# Tuning a minibinder against a DUF4926 protein

The target is a DUF4926 domain-containing protein from Burkholderiales.

Target sequence: MEYTSKLVYRNSSHKAVLLILEPWAEQHLLGPGECVEVAGRGGAEGSAFELEQLDDCLIIYAWPGSIADIIPLEPVLR

Starting minibinder: RSDRERLISLLAGLSEAEAEYLAEVLSEEEVEIFADMLERAGRGPRFRGKSPEQLVETARQIVAKELQ

The two are predicted to dock like this:
């Protein structure tokens, strides 16, 4: 069984947030009110994403040995 | 120009010695895939503060996603 872990990030602010997924340097501009899932697989059991807030972006570090993706979440009308 | 030389030129965030080390340790296939990815990406990965062993692990992690 392959280890997996995920987080959900919601931008509830009035500004776009630039997300950067390392180590692949993938950039995702997340507009106001938008939400993504960041999902990783592989690597050592119990590993977690690390988040680093910078002035101009949020960096999401996948753990060693993993492959991760940022997946847009559909707006949910509630 | 060889794939190794191409990779070294694309790794602007590393010292020349670090870039040469990565190009030496990775297989020819890994070098080709990594260089191809860097040309498409428009920005390089962050390698700052990593040991030589961590650099190789990170490079292989990058290549693994390209192969999936």
């Amino acid at each position: 069984m392959e280890y997996t872990s995920k987080l959900v990030y919601r931008n509830s602010s009035h500004k776009a947030v630039l997300l950067i997924l390392e180590p692949w340097a993938e950039q995702h501009l997340l507009g106001p009110g938008e939400c993504v899932e960041v999902a990783g697989r592989g690597g050592a059991e119990g590993s977690a994403f690390e988040l680093e807030q910078l002035d101009d972006c949020l960096i999401i570090y996948a753990w060693p040995g993993s492959i991760a993706d940022i997946i847009p979440l559909e707006p949910v009308l509630r | 120009r060889s794939d190794r030389e191409r990779l070294i030129s694309l790794l602007a965030g590393l010292s020349e010695a670090e870039a040469e080390y990565l190009a030496e340790v990775l297989s020819e296939e890994e070098v080709e895939i990594f260089a191809d990815m860097l040309e498409r990406a428009g920005r390089g990965p962050r390698f700052r503060g990593k040991s030589p062993e961590q650099l190789v692990e990170t490079a292989r992690q990058i290549v693994a996603k390209e192969l999936q």

All structures here are models, and every effect on binding is a computed estimate that has not been tested in the lab.

## 1. P45V + I62Q

P45V + I62Q is strongly disfavored by the calculation. In the starting design, our first parent, loop residue P45 only grazes the target, while I62 in helix 4 rests against target P23 and W24. The candidate cannot be placed reliably on the target. A polar glutamine may suit that nonpolar patch poorly, and losing proline may loosen the loop.

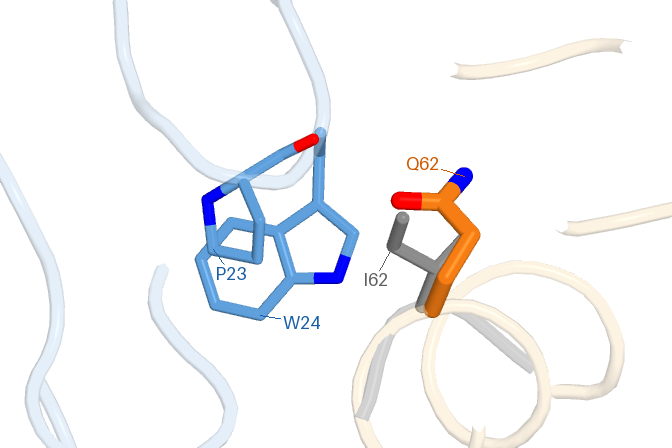
I62Q beside target P23 and W24, with the old side chain in gray, the new one in orange and the target in blue. Here and below, any dashes link polar atoms that lie close in one sampled model; the text counts only contacts that most of the models share.

## 2. R43L + R46L

With R43L + R46L, the design is predicted to bind far worse. Both of the parent's loop arginines form salt bridges, R43 to target E22 and R46 to target E52. R43 also lies along target I20, A25 and Q27, and R46 hydrogen-bonds to target Y61. Leucines offer neither the charge nor the reach, which may be why no dependable binding mode emerges.

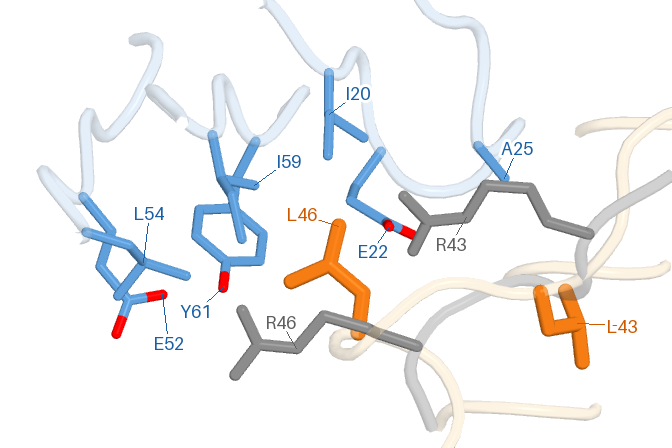
R43L + R46L laid onto the parent's pose, near target I20, E22, A25, E52 and Y61.

## 3. M37F + G44L + R46V

M37F + G44L + R46V is a much better predicted binder. In helix 3, M37 has no consistent partner, whereas F37 meets target W24, pairing one aromatic side chain with another. L44 only brushes the target. V46 gives up the arginine's links to target E52, I59 and Y61 but keeps the backbone hydrogen bond to target E22, so the E52 salt bridge appears dispensable here.

The new aromatic contact is a plausible source of the gain, though no change is tested alone. This candidate becomes the parent.

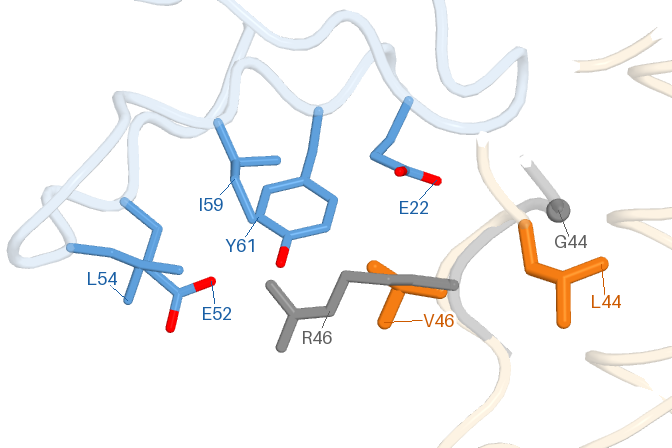
R46V and G44L, with target E22, E52, I59 and Y61.

## 4. R43Y + I62V + K65Y

The calculation heavily disfavors R43Y + I62V + K65Y. The parent's K65, in helix 4, lies against target W24 and I67, forms salt bridges with target E26 and D69, and hydrogen-bonds to the backbone of target A68. Tyrosine cannot supply that positive charge. With R43 replaced and I62 shortened too, the model finds no convincing complex, and the cause cannot be narrowed to one change.

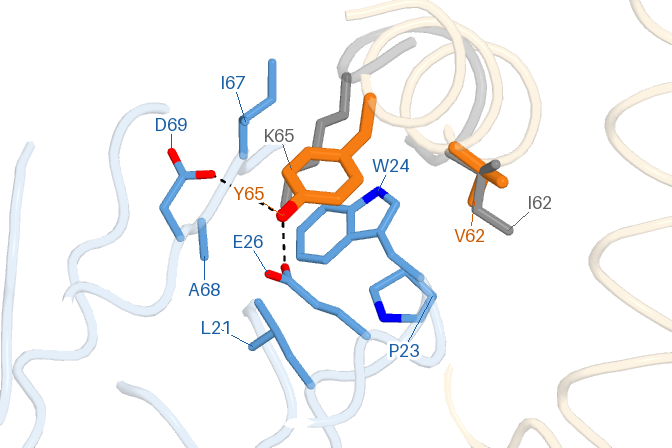
K65Y and I62V, with target P23, W24, E26, I67 and D69.

## 5. L44I + E57Q

L44I + E57Q is predicted to bind worse. Isoleucine loses the faint touch of L44 on target E22 and A25, while Q57 in helix 4 skims target P64 just as the glutamate does. Other contacts actually appear, including a salt bridge from binder R43 to target E22, so the contacts do not account for the decline.

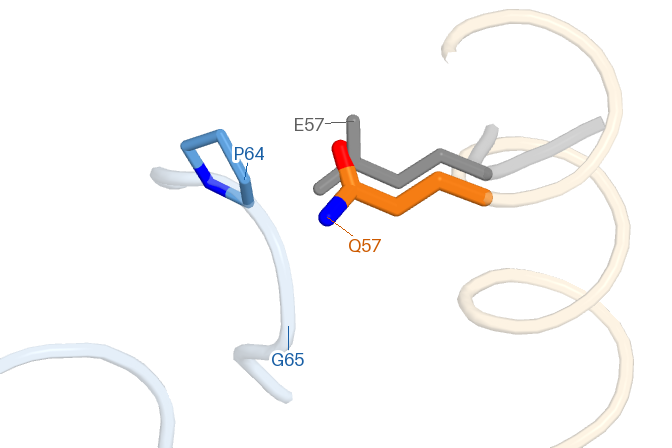
E57Q beside target P64 and G65.

## 6. T58V + K65R

T58V + K65R gives a poorer predicted binder, although both new side chains keep their old partners. V58 in helix 4 still sits on target P23, and R65 retains the salt bridges to target E26 and D69. Nearby, binder Q61 loses its backbone hydrogen bond to target W24. The bulkier arginine or the less polar valine may be nudging the helix out of place.

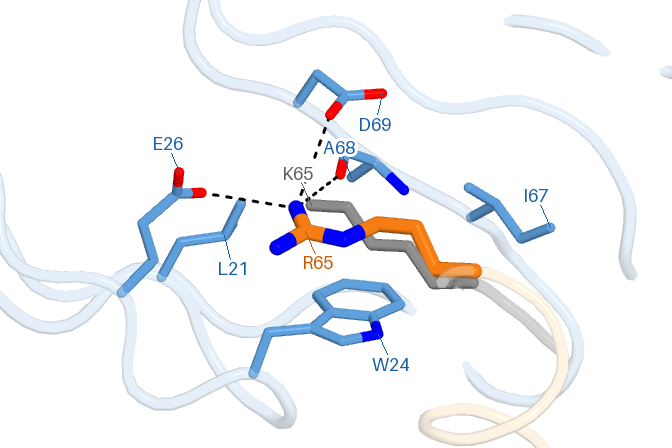
K65R among target W24, E26, I67, A68 and D69.

## 7. F37L + K65I

Predicted binding is far worse for F37L + K65I, and the binder's position becomes uncertain. Both changes affect residues that touch target W24 in the parent. Leucine removes the aromatic ring at 37, and isoleucine removes the charge that pairs with target E26 and D69. Either loss could matter.

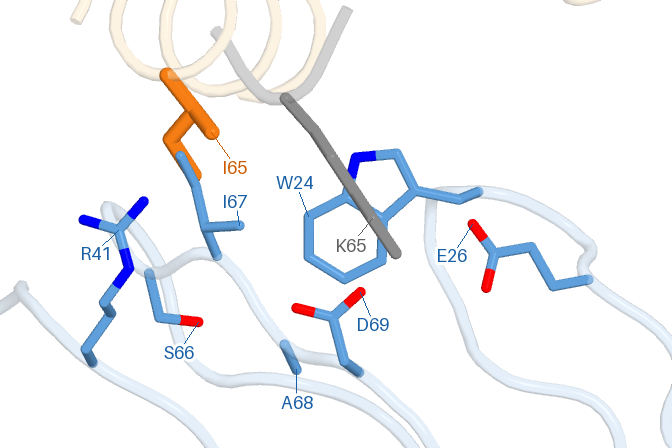
K65I laid onto the parent's pose, near target W24, E26, I67 and D69.

## 8. R43K + R48S

R43K + R48S is disfavored by the calculation. K43 still reaches target Q27 but loses the arginine's contacts with target I20 and A25. Loop position 48 has no regular partner before or after. Since lysine preserves the charge, the result suggests that arginine's length and flat guanidinium group matter at 43, although R48S may contribute.

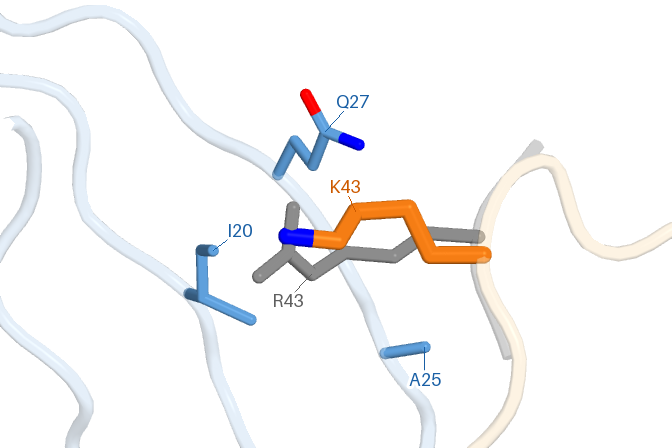
R43K beside target I20, A25 and Q27.

## 9. R43V + V46Y + K65F

R43V + V46Y + K65F is a much poorer predicted binder, with no trustworthy placement on the target. Valine is probably too short to span target I20, A25 and Q27 as R43 does. Tyrosine adds bulk beside target E22, and phenylalanine leaves target E26 and D69 without their positive partner. These are all plausible costs, but they cannot be separated.

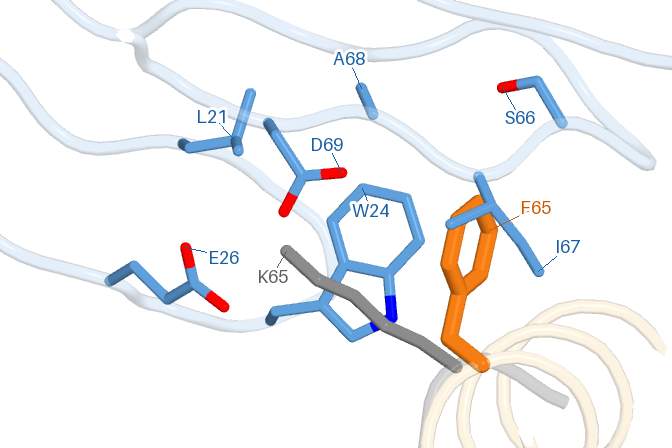
K65F laid onto the parent's pose, near target W24, E26, I67 and D69.

## 10. E57Y + A64S

The design carrying E57Y + A64S is predicted to bind much worse. Where E57 skims target P64, Y57 settles against target P23, and S64 loses the alanine's light touch on target I67. The whole binder shifts. It picks up a salt bridge from K50 to target E22, but F37 leaves target W24 and R43 leaves target I20 and A25. The new contacts seem a poor trade for the old ones.

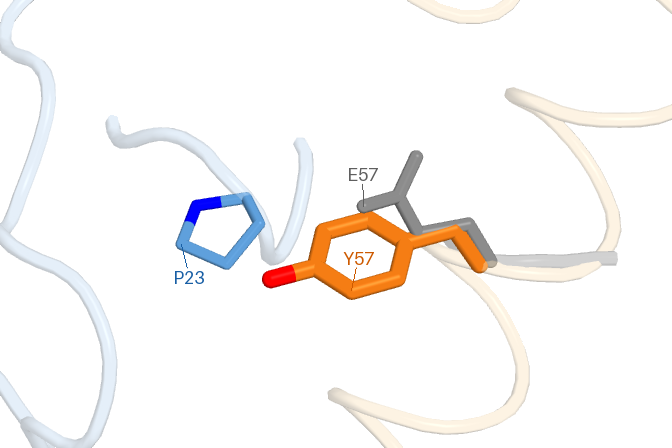
E57Y near target P23, with the parent laid onto the new pose.

## 11. Q61L + I62L

Q61L + I62L is sharply disfavored by the calculation. The parent's Q61 anchors helix 4 through hydrogen bonds to target W24, W63 and S66. Leucine has no amide to form side-chain hydrogen bonds and touches only target P23. L62 trades target P23 for E26 while staying on W24. The binder moves, again losing contacts at F37 and R43, which suggests that the glutamine helps set its orientation.

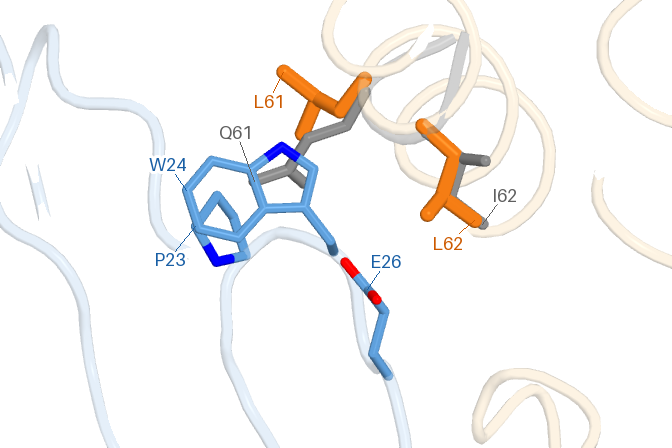
Q61L + I62L near target P23, W24 and E26, with the parent laid onto the new pose.

## 12. T58A + I62V

T58A + I62V is predicted to bind better. Both side chains shrink yet keep their partners: A58 on target P23, and V62 on target P23 and W24. Elsewhere, binder V46 reaches target Y61, R48 forms a salt bridge with target E52, and E57 hydrogen-bonds to the backbone of target G65.

Smaller side chains may let helix 4 sit more snugly against the target. I62V also appears in candidate 4, a reminder that a change cannot be judged apart from its companions. Both changes carry forward into the new parent.

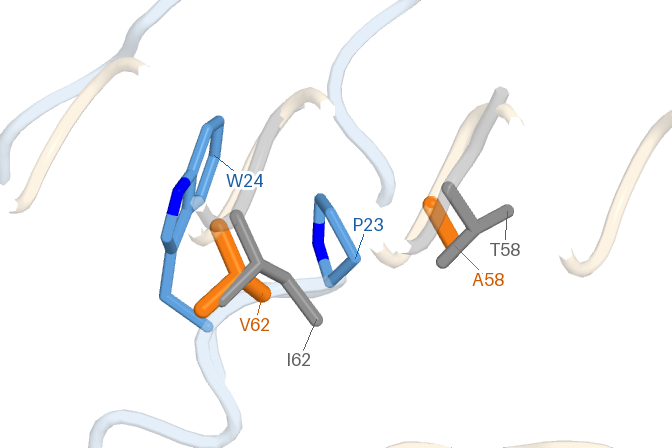
T58A + I62V against target P23 and W24.

## 13. E18D + L44F + V46L

E18D + L44F + V46L makes a far poorer predicted binder. Position 18, in helix 2, stays out of contact. F44 finds target I20 and I59, but L46 loses the valine's contacts, including the backbone hydrogen bond to target E22, and R43 comes away from target I20, A25 and Q27. The loop seems to rearrange around the larger side chains at the expense of its anchors.

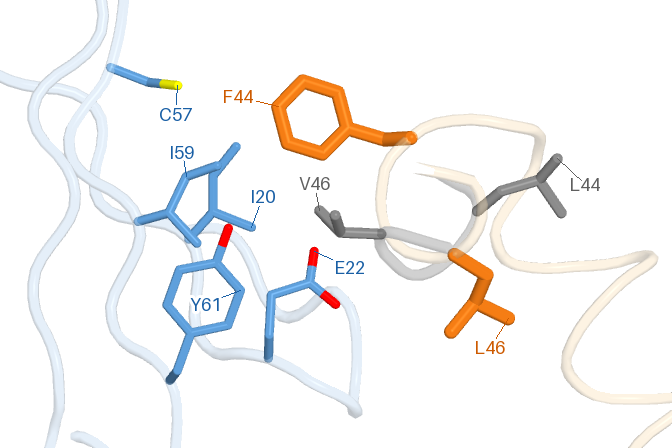
L44F and V46L, with target I20, E22, I59 and Y61.

## 14. R43G + E57H + Q61K

The calculation strongly disfavors R43G + E57H + Q61K and yields no reliable arrangement of the two proteins. Glycine strips away the side chain that lies along target I20, A25 and Q27. Histidine replaces the glutamate bonded to target G65. Lysine can donate hydrogen bonds but, unlike glutamine, cannot accept them with its side chain, so it probably cannot reproduce the network around target W63 and S66.

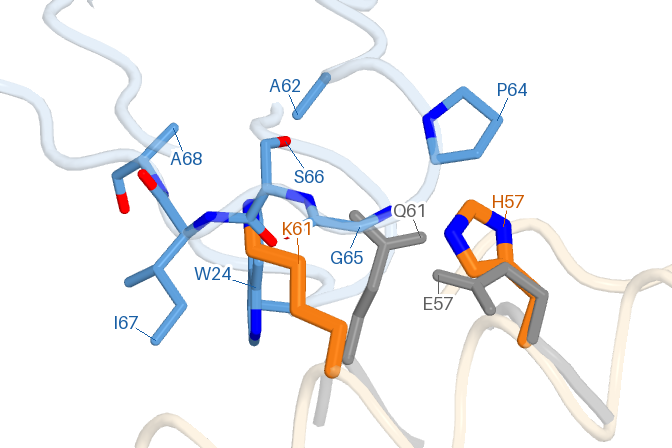
Q61K and E57H laid onto the parent's pose, near target W24, P64, G65 and S66.

## 15. F37R + V46R + V62I

F37R + V46R + V62I is predicted to bind far worse. R37 hydrogen-bonds to the backbone of target W24 in place of the phenylalanine's nonpolar contact. R46 regains its salt bridge with target E52 as binder R48 loses its own, so that interaction merely changes hands. I62 keeps the valine's partners. The outcome fits a preference for an aromatic at 37, though the two reversions may share the cost.

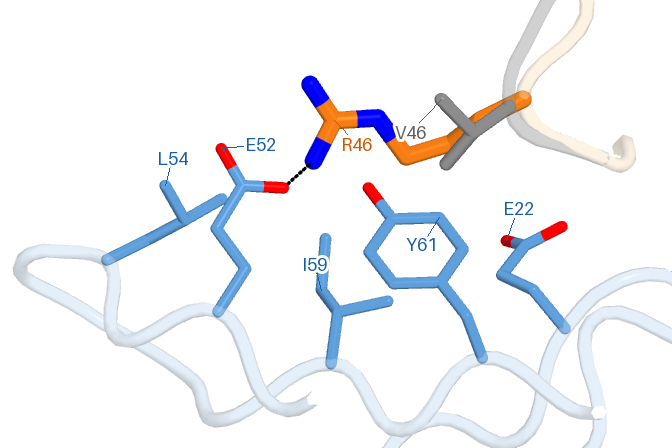
V46R, with target E22, E52, I59 and Y61.

## 16. R43W + P45T + Q61I

R43W + P45T + Q61I is a much poorer predicted binder, and its position on the target is unresolved. Tryptophan puts a rigid, uncharged ring where the flexible R43 lies, and threonine removes the loop's proline constraint. Isoleucine cannot make the side-chain hydrogen bonds of Q61 around target W63 and S66, much like leucine in candidate 11.

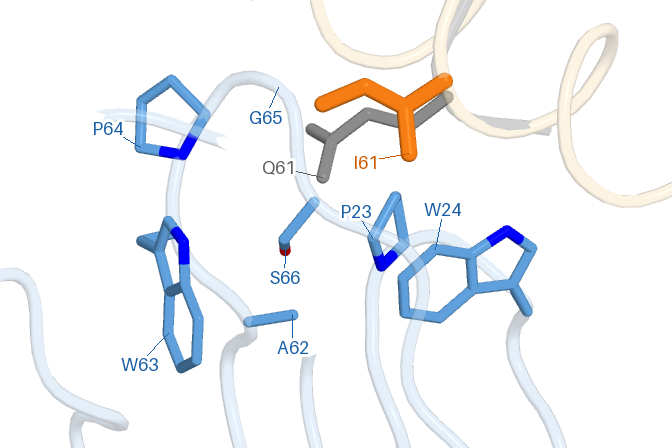
Q61I laid onto the parent's pose, near target P23, W24, W63 and S66.

## 17. L44F + E57L + A58F

L44F + E57L + A58F is heavily disfavored by the calculation. F44 finds no lasting partner, L57 loses the glutamate's contacts with target P64 and G65, and F58 touches target P23 as the much smaller alanine already does. Binder R43 leaves target I20, A25 and Q27. It does the same in candidate 13, which also carries L44F, hinting that a ring at 44 disturbs its neighbor.

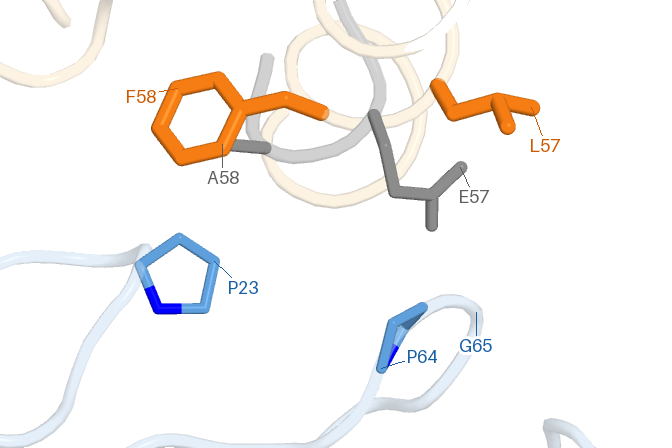
E57L and A58F, with target P23, P64 and G65.

## What this target wants from a binder

The best design is candidate 12, which carries M37F + G44L + R46V + T58A + I62V. Its interface is modeled with confidence, and it is predicted to bind far better than the starting design.

Its sequence: RSDRERLISLLAGLSEAEAEYLAEVLSEEEVEIFADFLERAGRLPVFRGKSPEQLVEAARQVVAKELQ

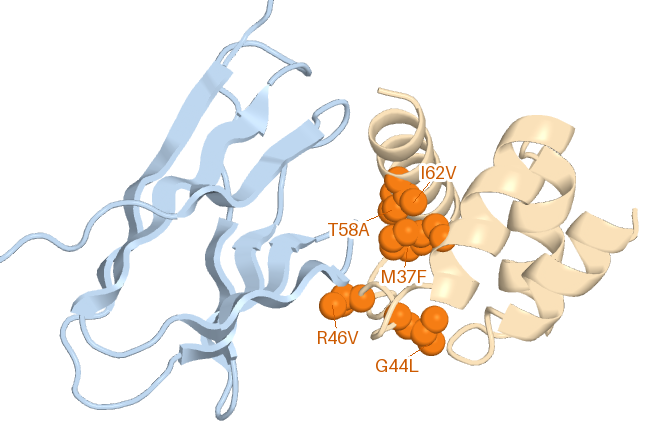
The final complex, with the target in pale blue, the binder in pale orange and the changed side chains as orange spheres.

The predictions favor a close nonpolar fit around target P23 and W24, with an aromatic at binder position 37, a small alanine at 58 and a compact valine at 62. Polar side chains on the same helix appear to fix its position. Q61 hydrogen-bonds around target W24, W63 and S66, while K65 pairs with target E26 and D69. Binder E57 adds a bond to target G65, A64 touches target I67, and Q68 bonds to target R41.

In the binder's loop, the calculations favor arginine at 43, stretched along target I20, A25 and Q27, and valine at 46, with its backbone bonded to target E22. R48 supplies a positive partner for target E52.

The changes to avoid are replacements of R43, Q61 or K65, even those that keep the charge, and large rings at 44, 57 or 58. Every candidate with one of these is predicted to bind worse, though each carries other changes too. A new contact is generally a poor bargain in these models when it comes at the cost of an existing anchor.